The target is a DinB-like domain-containing protein.

Target sequence: MESVFKTWKTSRNLYLAYFDKYTLVQLNKIPDGFSNNLIWNIGHVIVAQQALIYKLSDLQGYISGELFERYKSGTKPTEQTSENEVNELKDLLISLIEKTETDFNNEKFVTFNEKVTGTGFHLKTLKDSFEFNNYHEGLHLGLMMNIQKFV

Starting minibinder: QSVLEENEFMSEEEIFFHFAFTLESPEASEEQKKYAVEMIQRMKDEGFDLESLRYQFENFKKNVLN

This is the structural model for those sequences.
């Protein structure tokens, strides 16, 4: 698990750099021919991690139901993400690493509900879900690298 | 229930890119390619904007992988 957390911390720092490089307007821009924006992808990996690690473990996570509903699979930006919400997402990127690592070290994860993703990943154990999360964050970072060319 | 609701962790771009890459992969089996075609057709039947998804995919190959 040490290497999985190390990779995840590096991933989240790469995401964090977007808040320094792009303005609120750029984070919110939906380029022509695209369905979402930089900030949606950031929000999505945040809520997806909470679902993958906490929901599948029958645990209450650390994000509101409103945030989850805004960024979960199948959503699109319908309104501009406010500066306050952008700042909330920025704080969550790092704070959720700390909370998740603390909960893991305190043995909070007792049960796990296995799942098969639509692209064929079989998540049998919590470790599989952590590994998939790292893959998933890499994929969305790639999607953001595409979007950023047009903001 | 849609393709997305079966995979609450995954976006339509994520699902589409996976199968689009499968179709272009020289390592993918004929069975894997057949399934990819079926899944992309299912996305089309469910009303996903495949024109947008393909545009994003072609730009991803050009701008991210190249």
């Amino acid at each position: 698990m040490e290497s999985v957390f190390k990779t995840w911390k590096t991933s989240r720092n790469l995401y964090l750099a977007y808040f320094d490089k792009y303005t609120l307007v750029q984070l919110n821009k939906i380029p022509d021919g695209f369905s979402n924006n930089l900030i949606w992808n950031i929000g999505h990996v945040i809520v997806a991690q909470q679902a993958l690690i906490y929901k599948l473990s029958d645990l209450q996570g650390y994000i509101s139901g409103e945030l989850f509903e805004r960024y979960k699979s199948g959503t699109k930006p319908t309104e501009q993400t406010s500066e306050n919400e952008v700042n909330e997402l920025k704080d969550l990127l790092i704070s959720l690493i700390e909370k998740t690592e603390t909960d893991f070290n305190n043995e909070k994860f007792v049960t796990f509900n296995e799942k098969v993703t639509g692209t064929g990943f079989h998540l049998k154990t919590l470790k599989d879900s952590f590994e998939f999360n790292n893959y998933h964050e890499g994929l969305h970072l790639g999607l953001m690298m595409n979007i950023q060319k047009f903001v | 229930q849609s393709v997305l609701e079966e995979n609450e962790f995954m976006s339509e771009e994520e699902i589409f890119f996976h199968f689009a890459f499968t179709l272009e992969s020289p390592e993918a089996s004929e069975e894997q390619k057949k399934y990819a075609v079926e899944m992309i057709q299912r996305m089309k039947d469910e009303g996903f904007d495949l024109e947008s998804l393909r545009y994003q995919f072609e730009n991803f190959k050009k701008n991210v992988l190249n």

All structures here are computed, so read every effect on binding as a prediction, not a measurement.

## Design 1: F60Y

F60Y leaves the modelled interaction about as strong as before. Phenylalanine and tyrosine both reach from the binder's third helix to target G142 and N146, and the added hydroxyl gains no hydrogen bond to the target. The starting design remains the parent sequence, the one on which the next mutations are made.

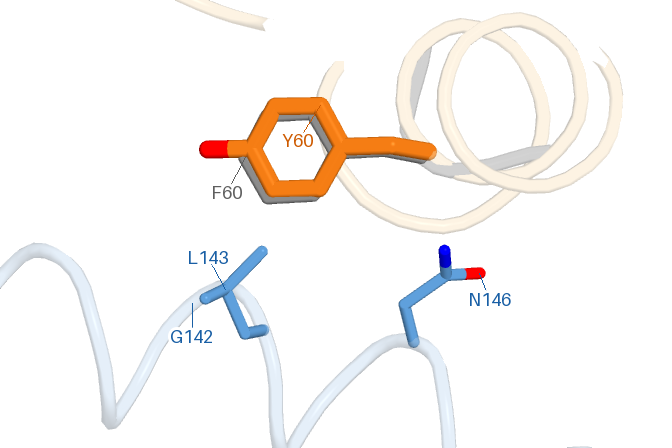
F60Y, with the old side chain in gray, the new one in orange, and target G142, L143 and N146 in blue. Dashes in these pictures mark polar contacts in a single prediction; the text goes by what most predictions agree on, which may be fewer bonds.

## Design 2: Q1M and E14D

With Q1M and E14D, the modelled interface improves greatly. Binder residue 1 has no steady target contact in either form. In the first helix, D14 keeps the glutamate's hydrogen bonds to target H136 and H140 and its contact with L139, and now also nestles against H140. Binder L4 loses touch with target G74.

The shorter acid probably fits the histidines more snugly, although the two mutations are not tested separately. Both enter the parent sequence.

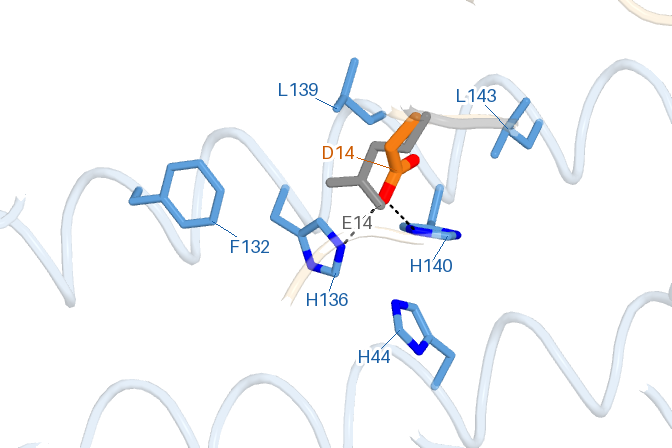
E14D among target H44, H136, L139 and H140.

## Design 3: F19L and F60N

Combining F19L with F60N gives a far poorer predicted binder. Binder F19, in the first helix, lies against target T119 in the parent sequence, while F60 covers target G142 and N146. The mutant cannot be placed reliably on the target. Removing two aromatic rings may take away too much supporting surface, but their separate costs are unknown. Neither mutation is kept.

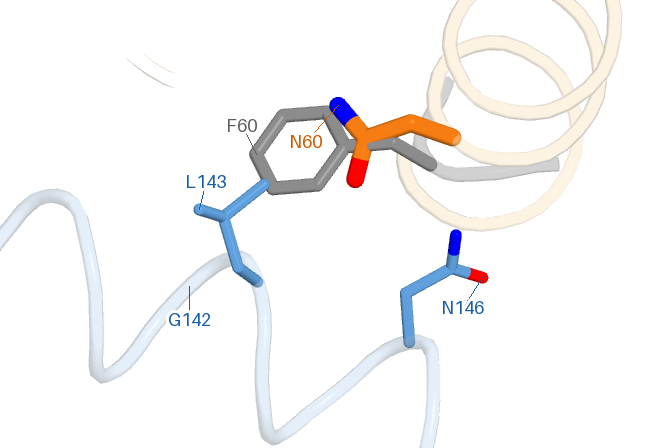
F60N beside target G142, L143 and N146.

## Design 4: Q56N

Q56N is expected to hurt badly. From the third helix, binder Q56 rests against target F34 and hydrogen-bonds through its own backbone to target N146. With asparagine, no dependable binding arrangement emerges. Since the amide is retained and only one methylene is removed, reach or shape seems to matter here. Q56 stays.

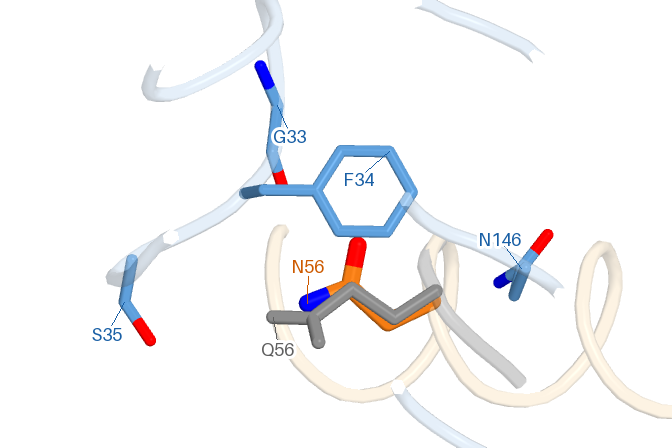
Q56N near target G33, F34, S35 and N146.

## Design 5: H18M

Predicted binding is essentially unchanged by H18M. In the first helix, binder H18 touches target T119 and hydrogen-bonds to its backbone. Methionine gives up that bond but keeps the contact and also reaches target F121. The extra nonpolar contact may offset the lost polar one. The mutation is not carried forward.

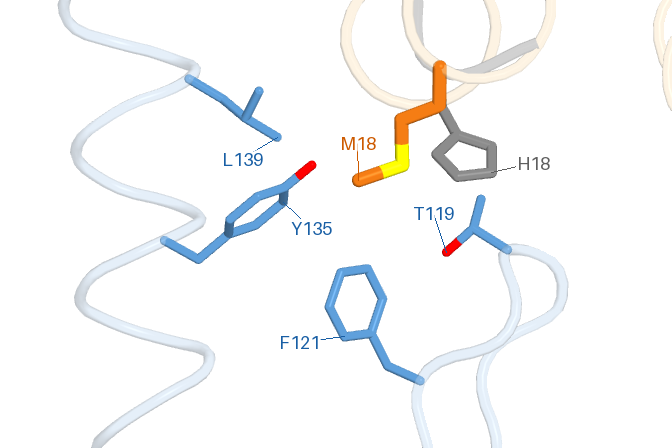
H18M with target T119, F121, Y135 and L139.

## Design 6: Y55N

The modelled interaction gets much weaker with Y55N. Binder Y55, in the third helix, lies across G33 and F34 of a target loop, whereas asparagine only grazes G33. Glycine leaves the backbone accessible to a flat ring, and a small amide probably cannot cover the same surface. Renewed contact between binder L4 and target G74 does not compensate, and Y55 is retained.

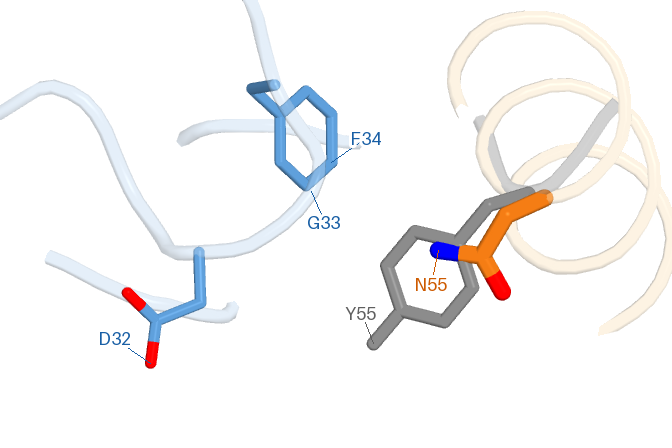
Y55N next to target D32, G33 and F34.

## Design 7: E12D and D14Y

E12D and D14Y together make the modelled interface deteriorate sharply. Shortening binder E12, in the first helix, removes its salt bridge to target K76 and leaves only a faint contact with G74. Binder Y14 hydrogen-bonds to target T119 and touches F132, Y135 and L139, but the bonds to H136 and H140 are gone. Binder M10 also loses target T119, while binder L4 regains target G74.

Broader contact apparently cannot replace well-matched polar partners, though either mutation could be responsible. Both are discarded.

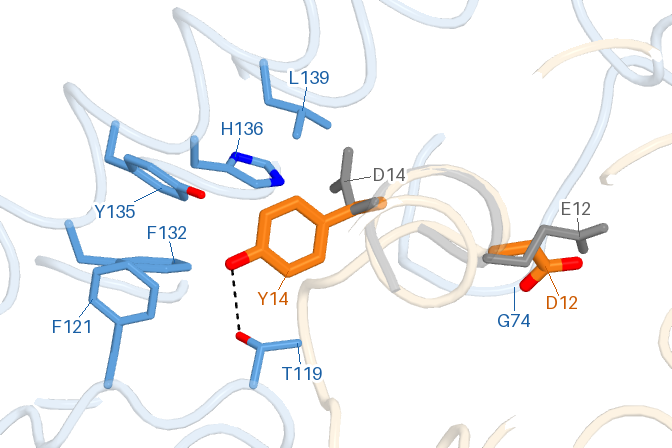
D14Y and E12D with target G74, T119, F132, Y135, H136 and L139.

## Design 8: E8D and D14E

The design carrying E8D and the reversion D14E is a much poorer predicted binder. In the loop before the first helix, binder E8 forms a salt bridge with target K115, whereas D8 merely brushes target S73. Binder E14 still bonds to both target histidines but loses the close fit against H140. Binder N7 trades its bond to target T119 for contacts with S73 and T117, and binder F19 also leaves T119.

Both mutations preserve charge, which suggests that an acid's length matters at one or both sites. The parent sequence keeps E8 and D14.

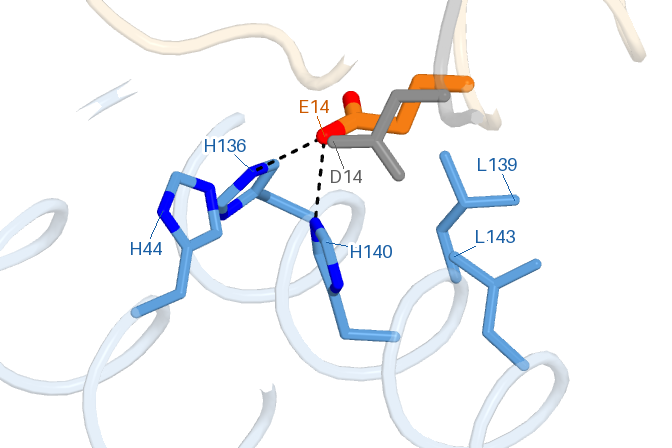
D14E facing target H44, H136, L139 and H140.

## Design 9: F60H

F60H weakens the modelled interaction. The smaller, more polar ring scarcely reaches target G142 and N146, and binder V64 loses its contacts with target M145 and N146. Binder N63 gains hydrogen bonds to target N146 and K149, and binder L4 meets target G74, but these appear to be worth less than close nonpolar packing along the third helix. The mutation is dropped.

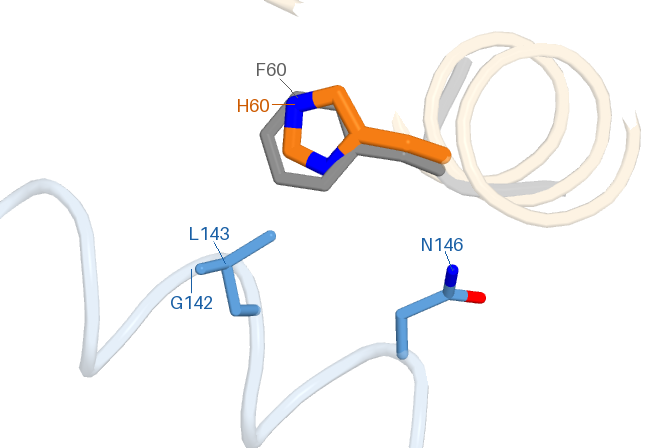
F60H alongside target G142, L143 and N146.

## Design 10: F9Y and N59Y

Pairing F9Y with N59Y is expected to hurt greatly. Binder loop residue 9 stays among target A51, L52, L56 and K115, and its backbone still bonds to target H136, but no longer to H44. In the third helix, binder Y59 makes fuller contact with target N146 and F150 than asparagine does and adds K149, which binder N63 now loses.

A hydroxyl may suit the largely nonpolar pocket poorly, or the new ring at 59 may crowd its neighbours. This design cannot separate the two explanations, and neither mutation is adopted.

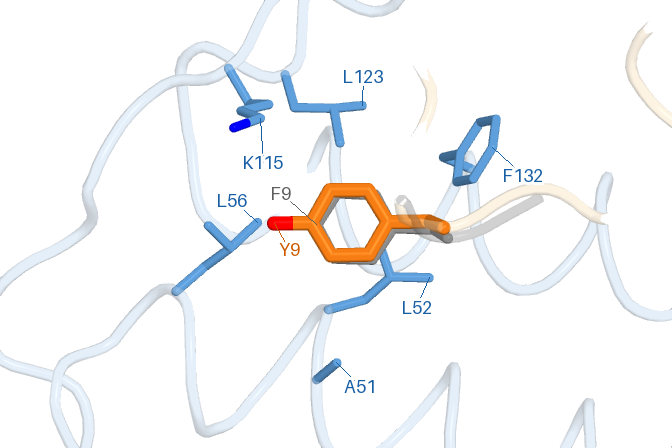
F9Y among target A51, L52, L56 and K115.

## Design 11: E13R

E13R produces a far poorer predicted binder. Binder E13, in the first helix, sits against target L143, but the arginine variant has no trustworthy placement from which to read new contacts. The reversed charge, the greater length or both may be incompatible with this site. E13 remains.

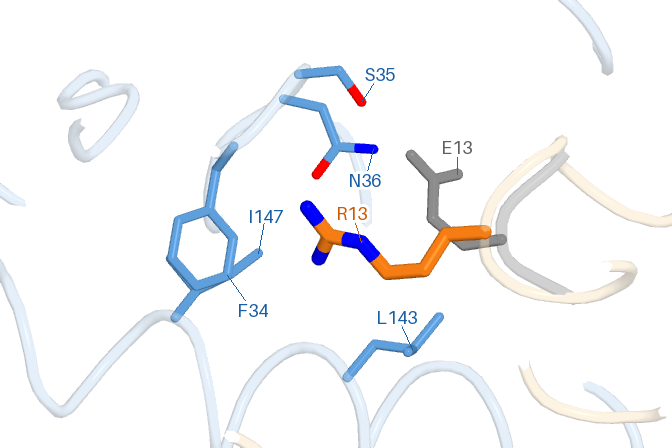
E13R near target F34, S35, N36 and L143.

## Design 12: F19Y and D45E

With F19Y and D45E, the modelled interaction gets stronger. Where binder F19 leans on target T119, tyrosine forms a hydrogen bond to the backbone of target G118. Binder residue 45, in the second helix, makes no lasting target contact as either acid.

Keeping the ring while adding a partner for the target loop's backbone is the likelier source of the gain, though F19Y is not tested alone. Both mutations join the parent sequence.

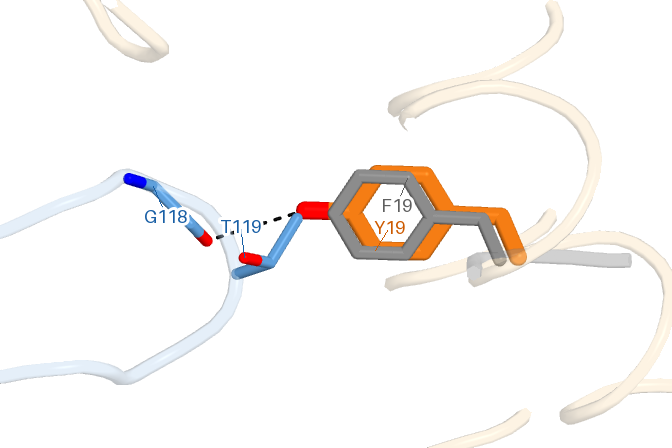
F19Y beside target G118 and T119.

## Design 13: F60Y

On the updated parent sequence, F60Y improves the modelled interface. Binder Y60 touches target G142 and N146 just as phenylalanine does, so the contacts do not explain the gain. The same mutation is neutral in the starting design, which suggests that its value depends on the rest of the sequence. This time it is carried forward.

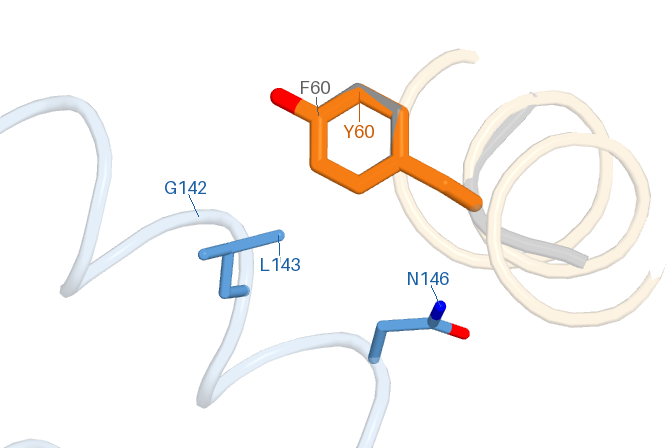
F60Y with target G142, L143 and N146.

## Design 14: Y19N and Q56W

Y19N with Q56W makes the modelled interaction far weaker. In the parent sequence, binder Y19 bonds to the backbone of target G118, and binder Q56 engages target F34 and N146. The mutant's position on the target is too uncertain to interpret. Asparagine may be too short at 19, or tryptophan too bulky at 56. Both mutations are set aside.

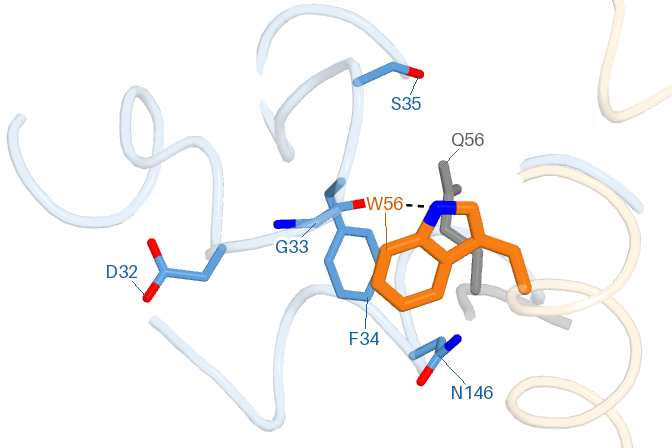
Q56W near target G33, F34, S35 and N146.

## Design 15: Q56M and N63E

The modelled interface deteriorates greatly under Q56M and N63E. Binder M56 preserves the contact with target F34 and the backbone bond to N146, and binder E63, further along the third helix, still meets target K149. These unchanged contacts leave the loss unexplained. Notice that placing an acid beside a lysine does not guarantee a salt bridge. The parent sequence stands.

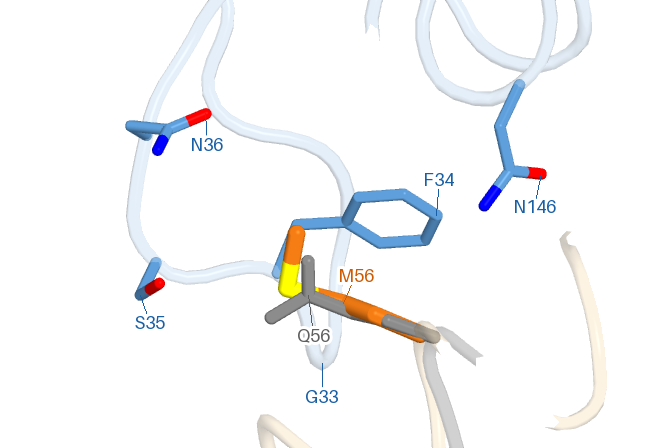
Q56M beside target F34, S35, N36 and N146.

## Design 16: E12Q and V64P

Together, E12Q and V64P are expected to hurt severely. Neutral binder Q12 replaces the salt bridge to target K76 with a hydrogen bond to S35. Near the end of the third helix, binder V64 fits against target M145 and N146, while proline only skims M145 and K149. Target K149 also loses binder N63 and bonds to the backbone of binder N59.

The lost charge pair and proline's tendency to disrupt helices are both plausible causes. Neither mutation is retained.

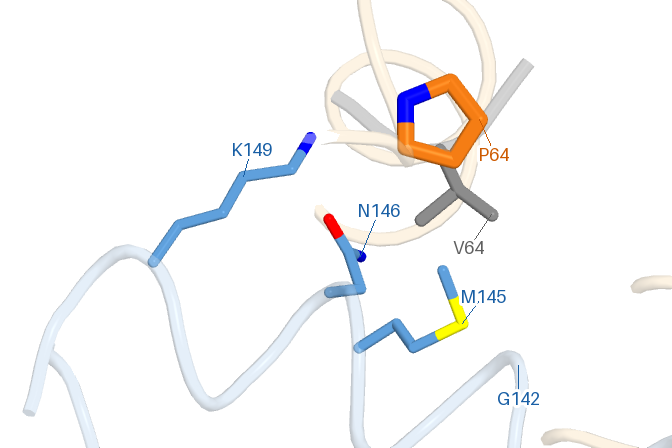
V64P with target G142, M145, N146 and K149.

## Design 17: N7D and Q56M

N7D plus Q56M yields a much poorer predicted binder. Binder loop residue N7 hydrogen-bonds to the backbone of target G118 and T119. Aspartate keeps the G118 bond and touches T117, but loses the T119 bond. The backbone link between binder E6 and target G118 also disappears, although binder F9 gains a backbone bond to target H44 and binder I15 reaches target G118.

Losing the amide's hydrogen-bond donor may unsettle the pairing of the two loops. However, Q56M again keeps its contacts in a design with a large predicted loss, so it may share the blame. Both mutations are rejected.

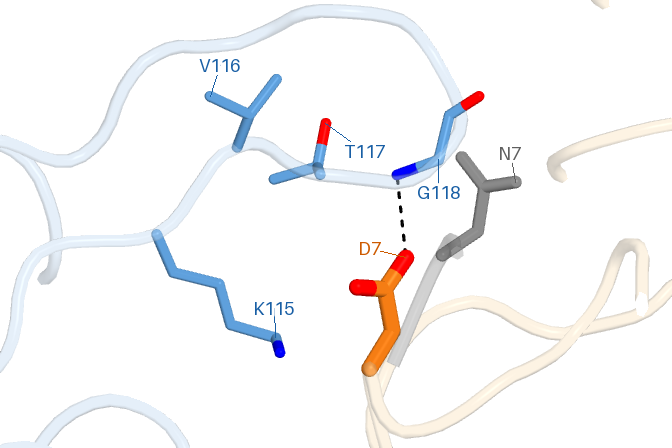
N7D, with the old binder laid onto the new pose, beside target K115, V116, T117 and G118.

## The resulting binder

Design 13 is the best overall and a far better predicted binder than the start. It carries Q1M, E14D, F19Y, D45E and F60Y.

Final sequence: MSVLEENEFMSEEDIFFHYAFTLESPEASEEQKKYAVEMIQRMKEEGFDLESLRYQFENYKKNVLN

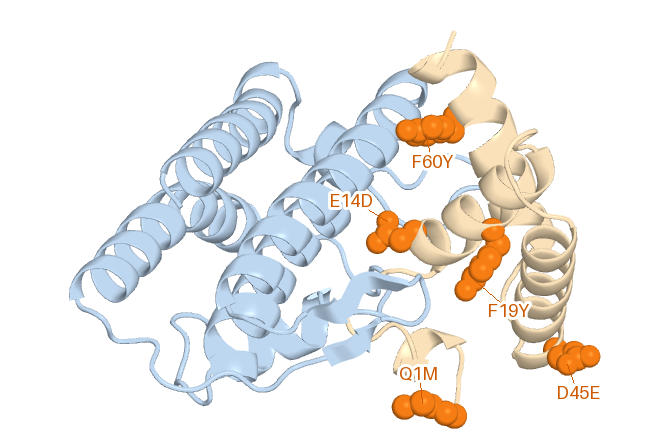
The final complex, with the target in pale blue, the binder in pale orange and side chains that differ from the start as orange spheres.

## What this target wants

In the binder's opening loop, the predictions favor an amide at 7 for the backbone of target G118 and T119, glutamate at 8 for target K55 and K115, and phenylalanine at 9 for the pocket around target L52.

In the first helix, they favor glutamate at 12 for target K76, glutamate at 13 for target S35 and N36, and the shorter aspartate at 14 for target H136 and H140. Position 18 accepts histidine or methionine, and tyrosine at 19 reaches the backbone of target G118.

In the third helix, the preferred pattern is tyrosine at 55 and glutamine at 56 against the loop bearing target F34, a large aromatic ring at 60 over target G142 and N146, and valine at 64 beside target M145.

The clearest things to avoid, each predicted to hurt on its own, are arginine at 13, asparagine at 55 or 56, and histidine at 60. Paired mutations warn more tentatively against resizing or neutralizing the interface acids, making residue 7 acidic, adding a hydroxyl at 9, removing the ring at 19, and placing methionine or tryptophan at 56 or proline at 64.